User: How can a nanobody cover a patch where greasy and aromatic side chains lie beside positively charged ones? The target is holo-[acyl-carrier-protein] synthase from an unclassified Pseudoclavibacter.

Target sequence: MIAGIGLDTVNLDRFAEHLQRTPKLRERLFSPLELRGADESRGTDKLRVADGQDGDRDQETTDAGTVEQHPKHMTRALRPEQLAARFAAKEALIKALGGGVRGFRFADISVVNDAHGAPRFELTGAIASHVQSRGLHLHVSLTHDAPVAQAFVVAETLD

Starting nanobody: EVQLVESGGGLVQPGGSLTLSCAASGFDFEEYDMAWYRQAPGKKRELVAGIILSILTKYMDSVKGRFTISRDNAKNSVYLQMNSLRAEDTAVYYCAAGEDGYFNFDYWGQGTLVTVSS

Predicted starting complex, target first:
């Protein structure tokens, strides 16, 4: 049963300008995982950071037999348009939950890619507890195409 | 020492406009997120608009396009411009301030009443 849906659109140029003018926004809006990727060559991290629909084709791929032996993970930093899409996803999630969730930070919501490159949420803190207490399963799709990034979220209960 | 003082409330006809002001003191204003909440009789307090740091704004859906939050760091003030007012906008409006946390504000004003009535 669908418990909620959310859609959000973020203007790419305006969002990039905000990030440039107010550096604190990156850390306020995104988790450390989202901002830098994995400095520690963790197998689960490379699986969790695989690309989604946002068009991030950095080929730190985690396919079978891939050697995660990159001495530096510098190319895994997200571009502004990818950050905009992830912020849209966080806003869409809040809408899908019905607006009643309080006491969380945007950094408690991480948008990561699964082993197949599809985006998914990793939640901590109050928002994780809220989702779990309602028995919700979350689905997210991202895209960006100038001038906007968009995200669509479905929250459902499995009956 | 921390004070948030709202002003600008009053009686207005439907379709009218008001500007609310909140004067802040007792903290480093530029480092705080600011918000406006409202509470109608018999209802829970709800977020109307917020501004994260000096730039990122957020609005509840029912006021988007009608209300505008802004801040003036030189005057330690935050404003809510309310246009196209409706009867359902009748409420006590509160200014809030906090450092981090989605809608987790530490300081609150006493409120200013806005009544939208014919």
């Amino acid at each position: 049963m669908i418990a909620g849906i959310g859609l959000d659109t973020v203007n790419l140029d305006r969002f990039a300008e905000h990030l440039q003018r107010t550096p604190k926004l990156r850390e306020r809006l995104f988790s450390p995982l989202e901002l830098r990727g994995a400095d520690e060559s963790r197998g689960t991290d490379k699986l969790r950071v695989a690309d989604g629909q946002d068009g991030d084709r950095d080929q730190e791929t985690t396919d079978a037999g891939t050697v995660e032996q990159h001495p530096k993970h510098m190319t895994r930093a997200l571009r502004p348009e990818q950050l905009a899409a992830r912020f849209a996803a966080k806003e869409a999630l809040i809408k899908a939950l019905g607006g009643g969730v309080r006491g969380f930070r945007f950094a408690d919501i991480s948008v990561v890619n699964d082993a197949h490159g599809a985006p998914r949420f990793e939640l901590t803190g109050a928002i994780a507890s809220h989702v779990q207490s309602r028995g919700l399963h979350l689905h997210v799709s991202l895209t960006h195409d100038a001038p906007v990034a968009q995200a669509f979220v479905v929250a459902e209960t499995l009956d | 020492e921390v004070q948030l003082v709202e002003s600008g409330g009053g009686l207005v006809q439907p379709g009218g406009s008001l500007t609310l002001s909140c004067a802040a003191s007792g903290f480093d204003f530029e480092e705080y997120d600011m918000a406006w909440y409202r509470q109608a009789p018999g209802k829970k307090r709800e977020l109307v608009a917020g501004i994260i740091l000096s730039i990122l704004t957020k609005y509840m859906d029912s006021v988007k396009g009608r209300f505008t939050i802004s801040r003036d760091n030189a005057k330690n003030s935050v404003y809510l411009q309310m246009n196209s007012l409706r009867a359902e906008d009748t409420a006590v409006y509160y200014c809030a301030a906090g450092e981090d946390g989605y809608f987790n504000f530490d300081y609150w004003g006493q409120g200013t009443l806005v009544t939208v009535s014919s």

Expert: It has to fit the nonpolar surface without burying charges that lack partners. Every structure and binding outcome here is an in silico prediction, not a measurement. Numbering runs sequentially along each chain, with no antibody scheme. Swaps are always in the binder, and each candidate is compared with the parent sequence, meaning the best design so far.

User: What does D33N+I55L+K58E do? D33 in CDR1 forms a salt bridge with target R28. In CDR2, I55 rests against target H18 and L25, and K58 grazes target I94.

Expert: It is expected to hurt. No reliable binding geometry emerges, so there are no new contacts to read. Removing the charge opposite target R28 may contribute, but the swaps cannot be separated.

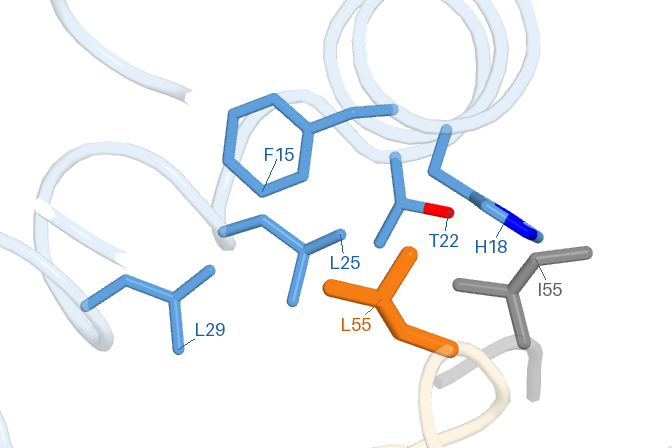
I55L near target F15, H18, T22, L25 and L29, with the old side chain gray, the new one orange and target residues blue. The close-ups each come from a single predicted structure, whose polar contacts are dashed; the discussion ignores those that don't recur across predictions.

User: And K58E+D100F? Besides K58's faint contact with target I94, this involves D100 in CDR3, which lies against target R28 and R105 and pairs with R28's charge.

Expert: This candidate underperforms in silico, and its placement is uncertain. Both swaps change charge, and phenylalanine probably suits the target's arginines less than aspartate does.

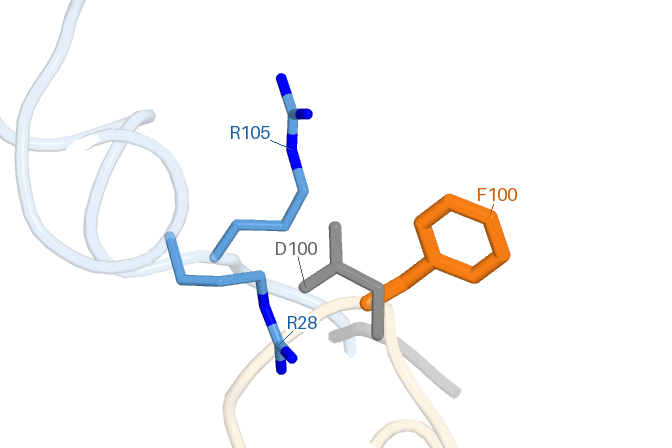
D100F with target R28 and R105.

User: What about I55W alone, replacing the isoleucine against target H18 and L25?

Expert: It is predicted to strengthen binding greatly, and this becomes the parent sequence. W55 keeps both contacts and adds target F15 and F87, while binder L56 loses its contact with F87. The broad indole ring plausibly fits this aromatic patch better than a small branched chain.

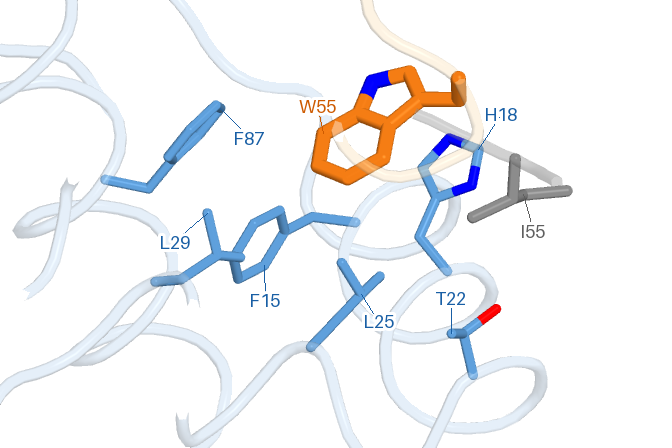
I55W with target F15, H18, T22, L25, L29 and F87.

User: How does E31D+S54G+N104S fare? E31 in CDR1 makes a salt bridge with target K24, S54 in CDR2 brushes target T22 and L25, and N104 in CDR3 touches target G103.

Expert: The trio is expected to help and is carried forward. D31 keeps the salt bridge, while G54 and S104 make no lasting contact. Binder L53 gains target F87 and D100 gains a salt bridge with target R105, though Y102 loses a backbone hydrogen bond to target G103. The loops may settle differently, but no single swap can take the credit.

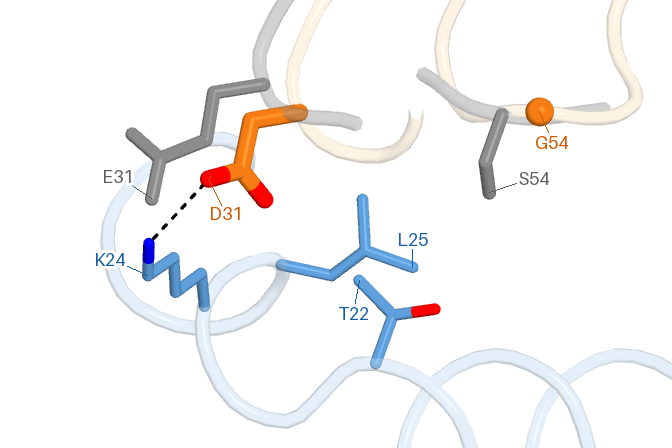
E31D+S54G with target T22, K24 and L25.

User: W55 now touches target H18 and F87. What happens with W55I in this setting?

Expert: The reversal is predicted to be harmful, so W55 stays. I55 touches target H18, L25 and F87. Binder L56 replaces L53 against target F87, Y102 regains its bond to target G103, and binder F103 meets target R102. These contacts do not explain the decline, though the ring may simply fill the space better.

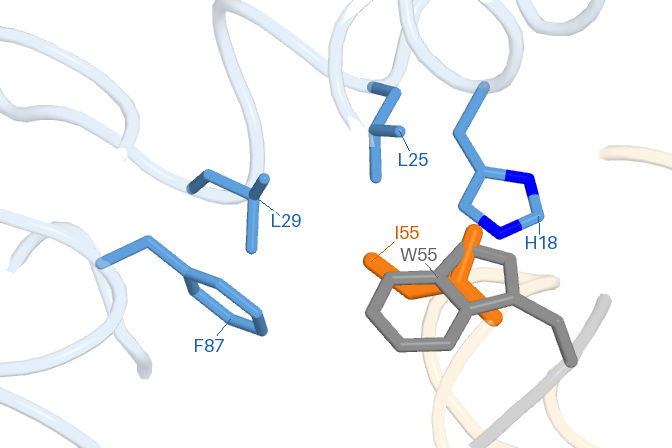
W55I with target H18, L25, L29 and F87.

User: What of D33N+L56K+Y102N? D33 pairs with target R28, and L56 in CDR2 skims target E91 and F106. Y102 in CDR3 nestles against target I94, F104 and F106, with a backbone hydrogen bond to F104.

Expert: It underperforms badly in silico. The binder shifts, with N33 hydrogen-bonding to target R28 and K56 pairing with target E91. N102 touches target F104 and bonds to the backbone of target G99. Salt bridges rearrange elsewhere, but the new polar contacts apparently cannot make up for the lost aromatic packing and the lost charge at binder position 33.

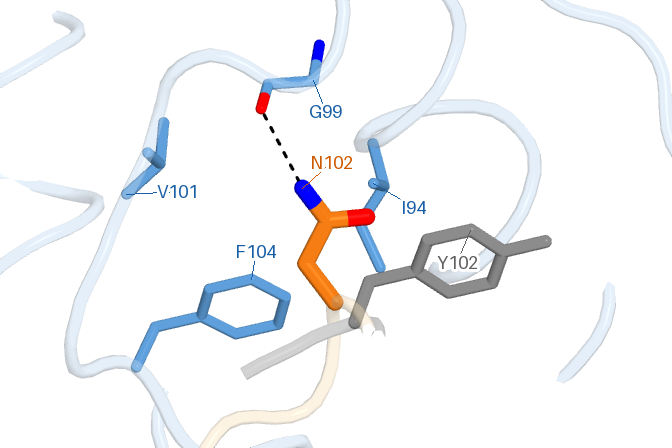
Y102N with target I94, G99, V101 and F104, the old binder laid onto the new pose.

User: And W55Q+Y102V? W55 meets target H18 and F87, while Y102 covers target I94, F104 and F106.

Expert: Together they are predicted to weaken binding sharply. In a shifted pose, Q55 hydrogen-bonds to target H18 and T22, and K58 pairs with target E91. V102 keeps the backbone bond but misses target I94, and binder positions 53 and 55 both lose target F87. Reduced nonpolar burial is a likely cause.

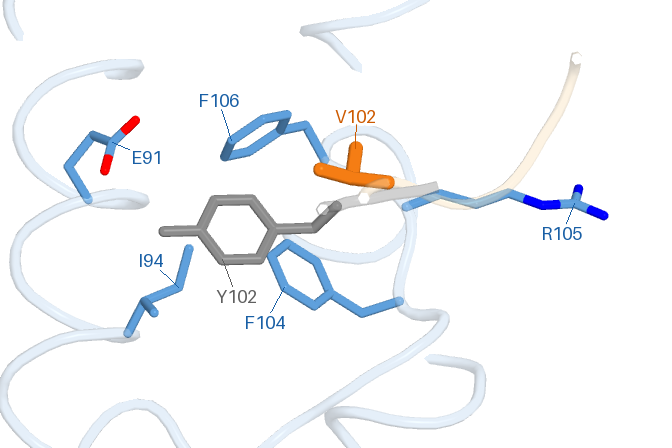
Y102V with target E91, I94, F104, R105 and F106.

User: How about E99D+D100E+Y102K, all in CDR3? E99 grazes target R28, D100 bridges target R28 and R105, and Y102 sits against target I94, F104 and F106.

Expert: This is expected to hurt a great deal, and no dependable pose results. Lysine may be ill suited to the nonpolar patch, and changing the acids' lengths may misalign their charges.

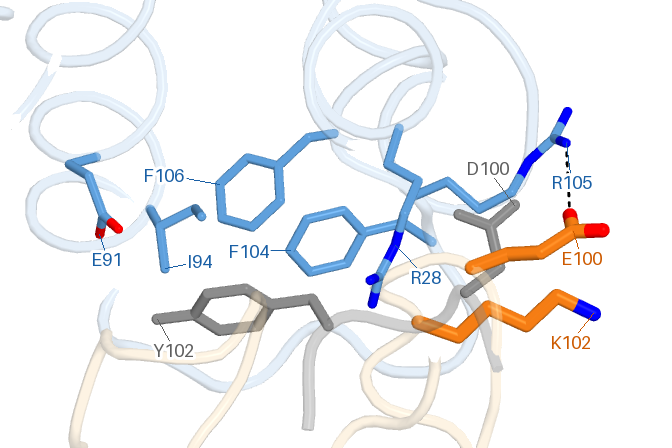
Y102K+D100E with target R28, E91, I94, F104, R105 and F106.

User: What follows from D33W+W55N, given D33's salt bridge to target R28 and W55's contact with target H18 and F87?

Expert: The pair is predicted to be very harmful. Its placement is unresolved, but losing both an arginine partner and a broad ring is a plausible explanation.

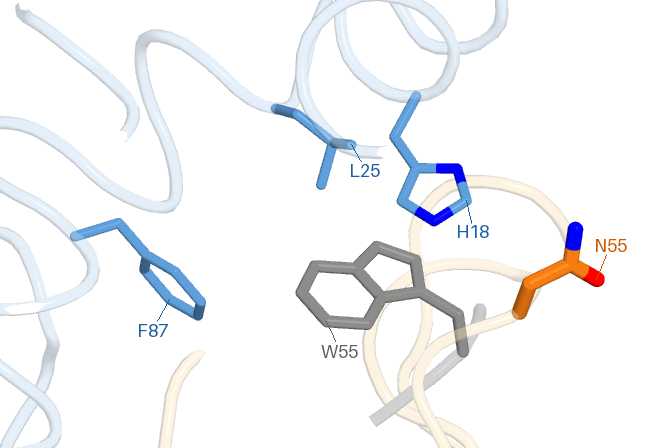
W55N with target H18, L25 and F87.

User: And D100W+Y102L? D100 pairs with target R28 and R105, and Y102 contacts target I94, F104 and F106.

Expert: In silico, it underperforms by a wide margin. W100 leans on target R28 but cannot form salt bridges. L102 retains the backbone bond and target F104 and F106, yet loses I94. Those losses seem to outweigh a new salt bridge from K58 to target E91.

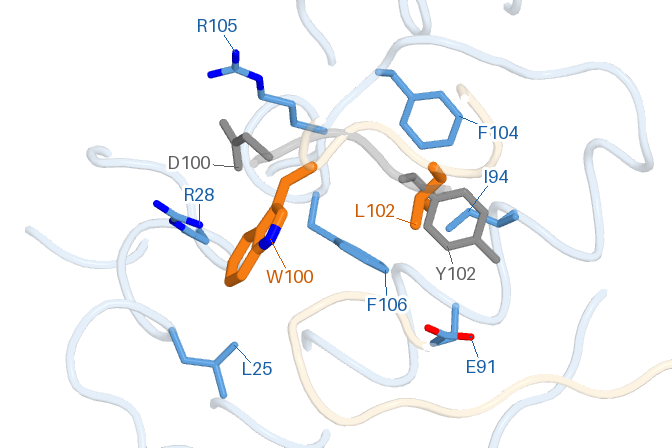
Y102L+D100W with target L25, R28, E91, I94, F104, R105 and F106.

User: What does Y102W do alone, where tyrosine touches target I94, F104 and F106?

Expert: It is predicted to weaken binding. W102 keeps those contacts and bonds to the backbones of target G103 and F104, while binder L53 loses contact with target R28. The contacts offer no clear reason; perhaps the larger ring fits less comfortably.

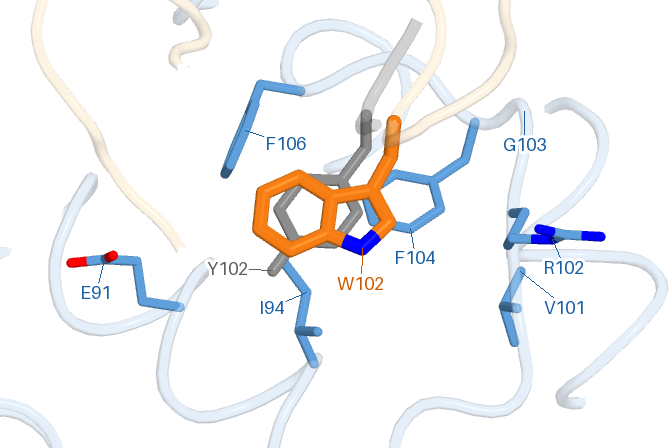
Y102W with target E91, I94, V101, R102, G103, F104 and F106.

User: How does L53F+W55I compare? L53 in CDR2 touches target L25, R28, L29, F87 and F106, and W55 touches target H18 and F87.

Expert: It is expected to hurt severely. F53 keeps all those partners except F87, I55 meets target F15, H18 and F87, and L56 gains target E91. Since W55I alone costs less in the same parent sequence, L53F appears to add harm here, possibly because a rigid ring fits poorly.

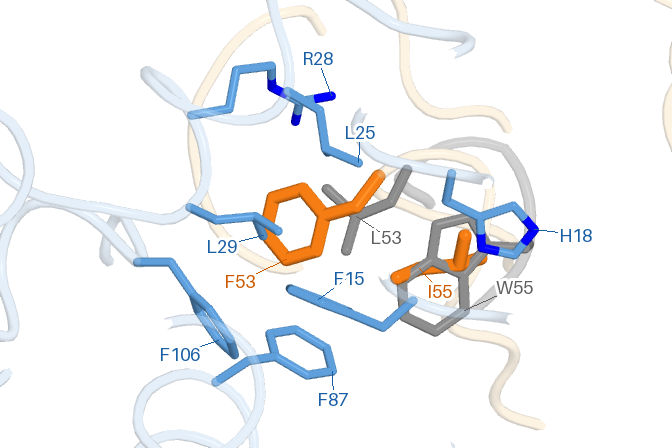
L53F+W55I with target F15, H18, L25, R28, L29, F87 and F106.

User: What about G98V+F103Y? Neither CDR3 residue makes steady contact with the target.

Expert: This candidate outperforms in silico and becomes the parent sequence. V98 still has no stable contact, and Y103 only brushes target R102. Elsewhere, binder I52 gains target F106 and Y102 regains its backbone bond to target G103, while L53 loses target R28 and D100 loses its salt bridge to target R105. The benefit may be indirect, through loop shape, and neither swap is isolated.

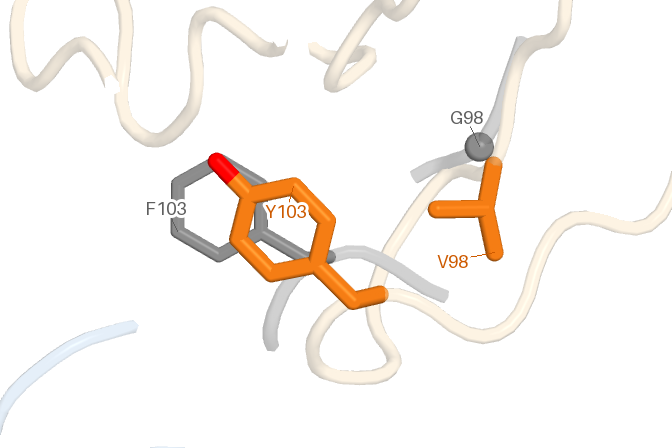
F103Y+G98V, with no target residue near enough to be drawn.

User: And W55L, with the tryptophan still against target H18 and F87?

Expert: It is predicted to weaken binding greatly. The binder shifts and L55 touches target T22 instead. L56 picks up target F87, but L53 loses target L29, F87 and F106. This suggests that tryptophan also helps seat the surrounding CDR2 loop.

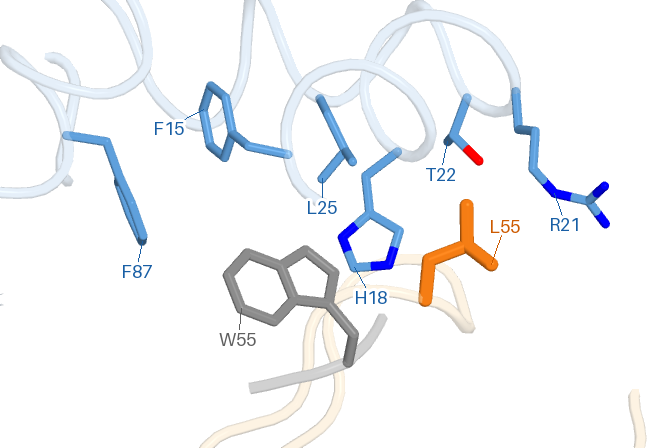
W55L with target F15, H18, R21, T22, L25 and F87.

User: What happens with I52M+Y102V? I52 in CDR2 touches target F106, while Y102 covers target I94, F104 and F106 and bonds to the backbones of target G103 and F104.

Expert: These swaps are predicted to be highly harmful. M52 has no persistent contact, and V102 loses target I94, although both backbone bonds survive and K58 pairs with target E91. Backbone bonding seems insufficient without the side-chain packing.

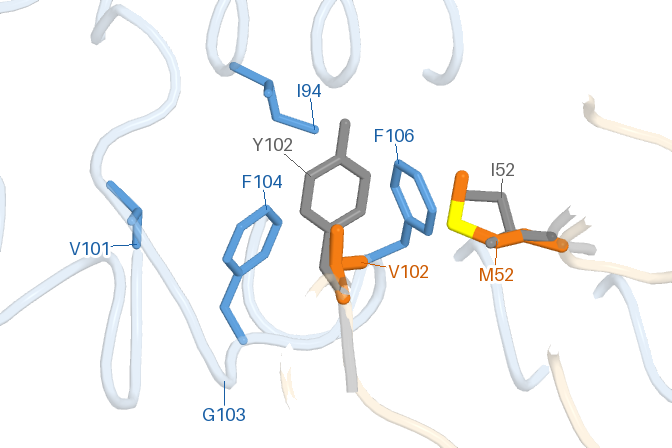
Y102V+I52M with target I94, V101, G103, F104 and F106.

User: And D33Y+Y102L+Y103A? D33 pairs with target R28, Y102 rests on target I94, F104 and F106, and Y103 grazes target R102.

Expert: The combination underperforms heavily in silico, with no trustworthy pose. Removing the acid and shrinking both CDR3 side chains could each contribute.

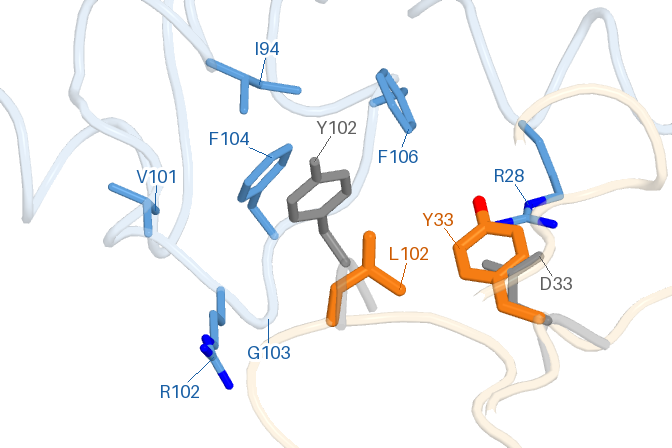
Y102L+D33Y with target R28, I94, V101, R102, G103, F104 and F106, the variant laid onto the earlier design's pose.

User: Which design ranks highest overall?

Expert: The one carrying E31D+S54G+I55W+G98V+F103Y+N104S. It far outperforms the start in silico, and its interface is predicted with confidence.

Final sequence: EVQLVESGGGLVQPGGSLTLSCAASGFDFEDYDMAWYRQAPGKKRELVAGIILGWLTKYMDSVKGRFTISRDNAKNSVYLQMNSLRAEDTAVYYCAAVEDGYYSFDYWGQGTLVTVSS

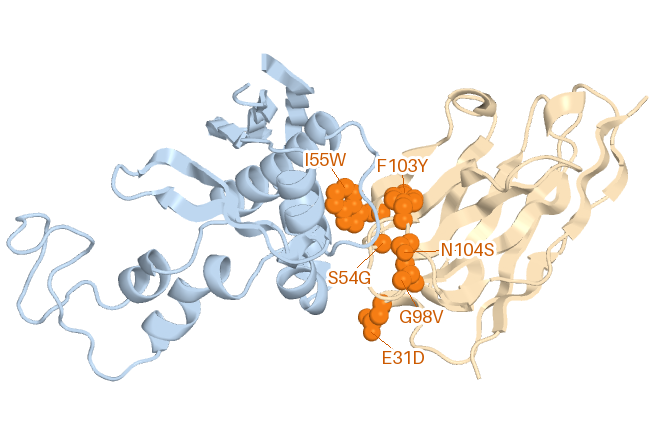
The whole final complex, with the target pale blue, the binder pale orange and side chains that differ from the start as orange spheres.

User: What does this target want from a binder?

Expert: The predictions favor a nonpolar core with acids at its edge. The clearest preferences, backed by single swaps, are tryptophan at binder position 55, against target H18 and F87, and tyrosine over tryptophan at 102, against target I94, F104 and F106. Binder Y102 also bonds to the backbone of the target's G103–F104 loop. Aliphatic I52 and L53 complete the core, both touching target F106, with L53 also reaching target L25, L29 and F87.

At the edge, binder D31 pairs with target K24, and D33 and D100 with target R28, though the evidence for these acids comes from combined swaps. The predictions argue against removing the acids facing R28, placing smaller aliphatic or polar side chains at 55 or 102, or assuming that more bulk helps at 53 or 102.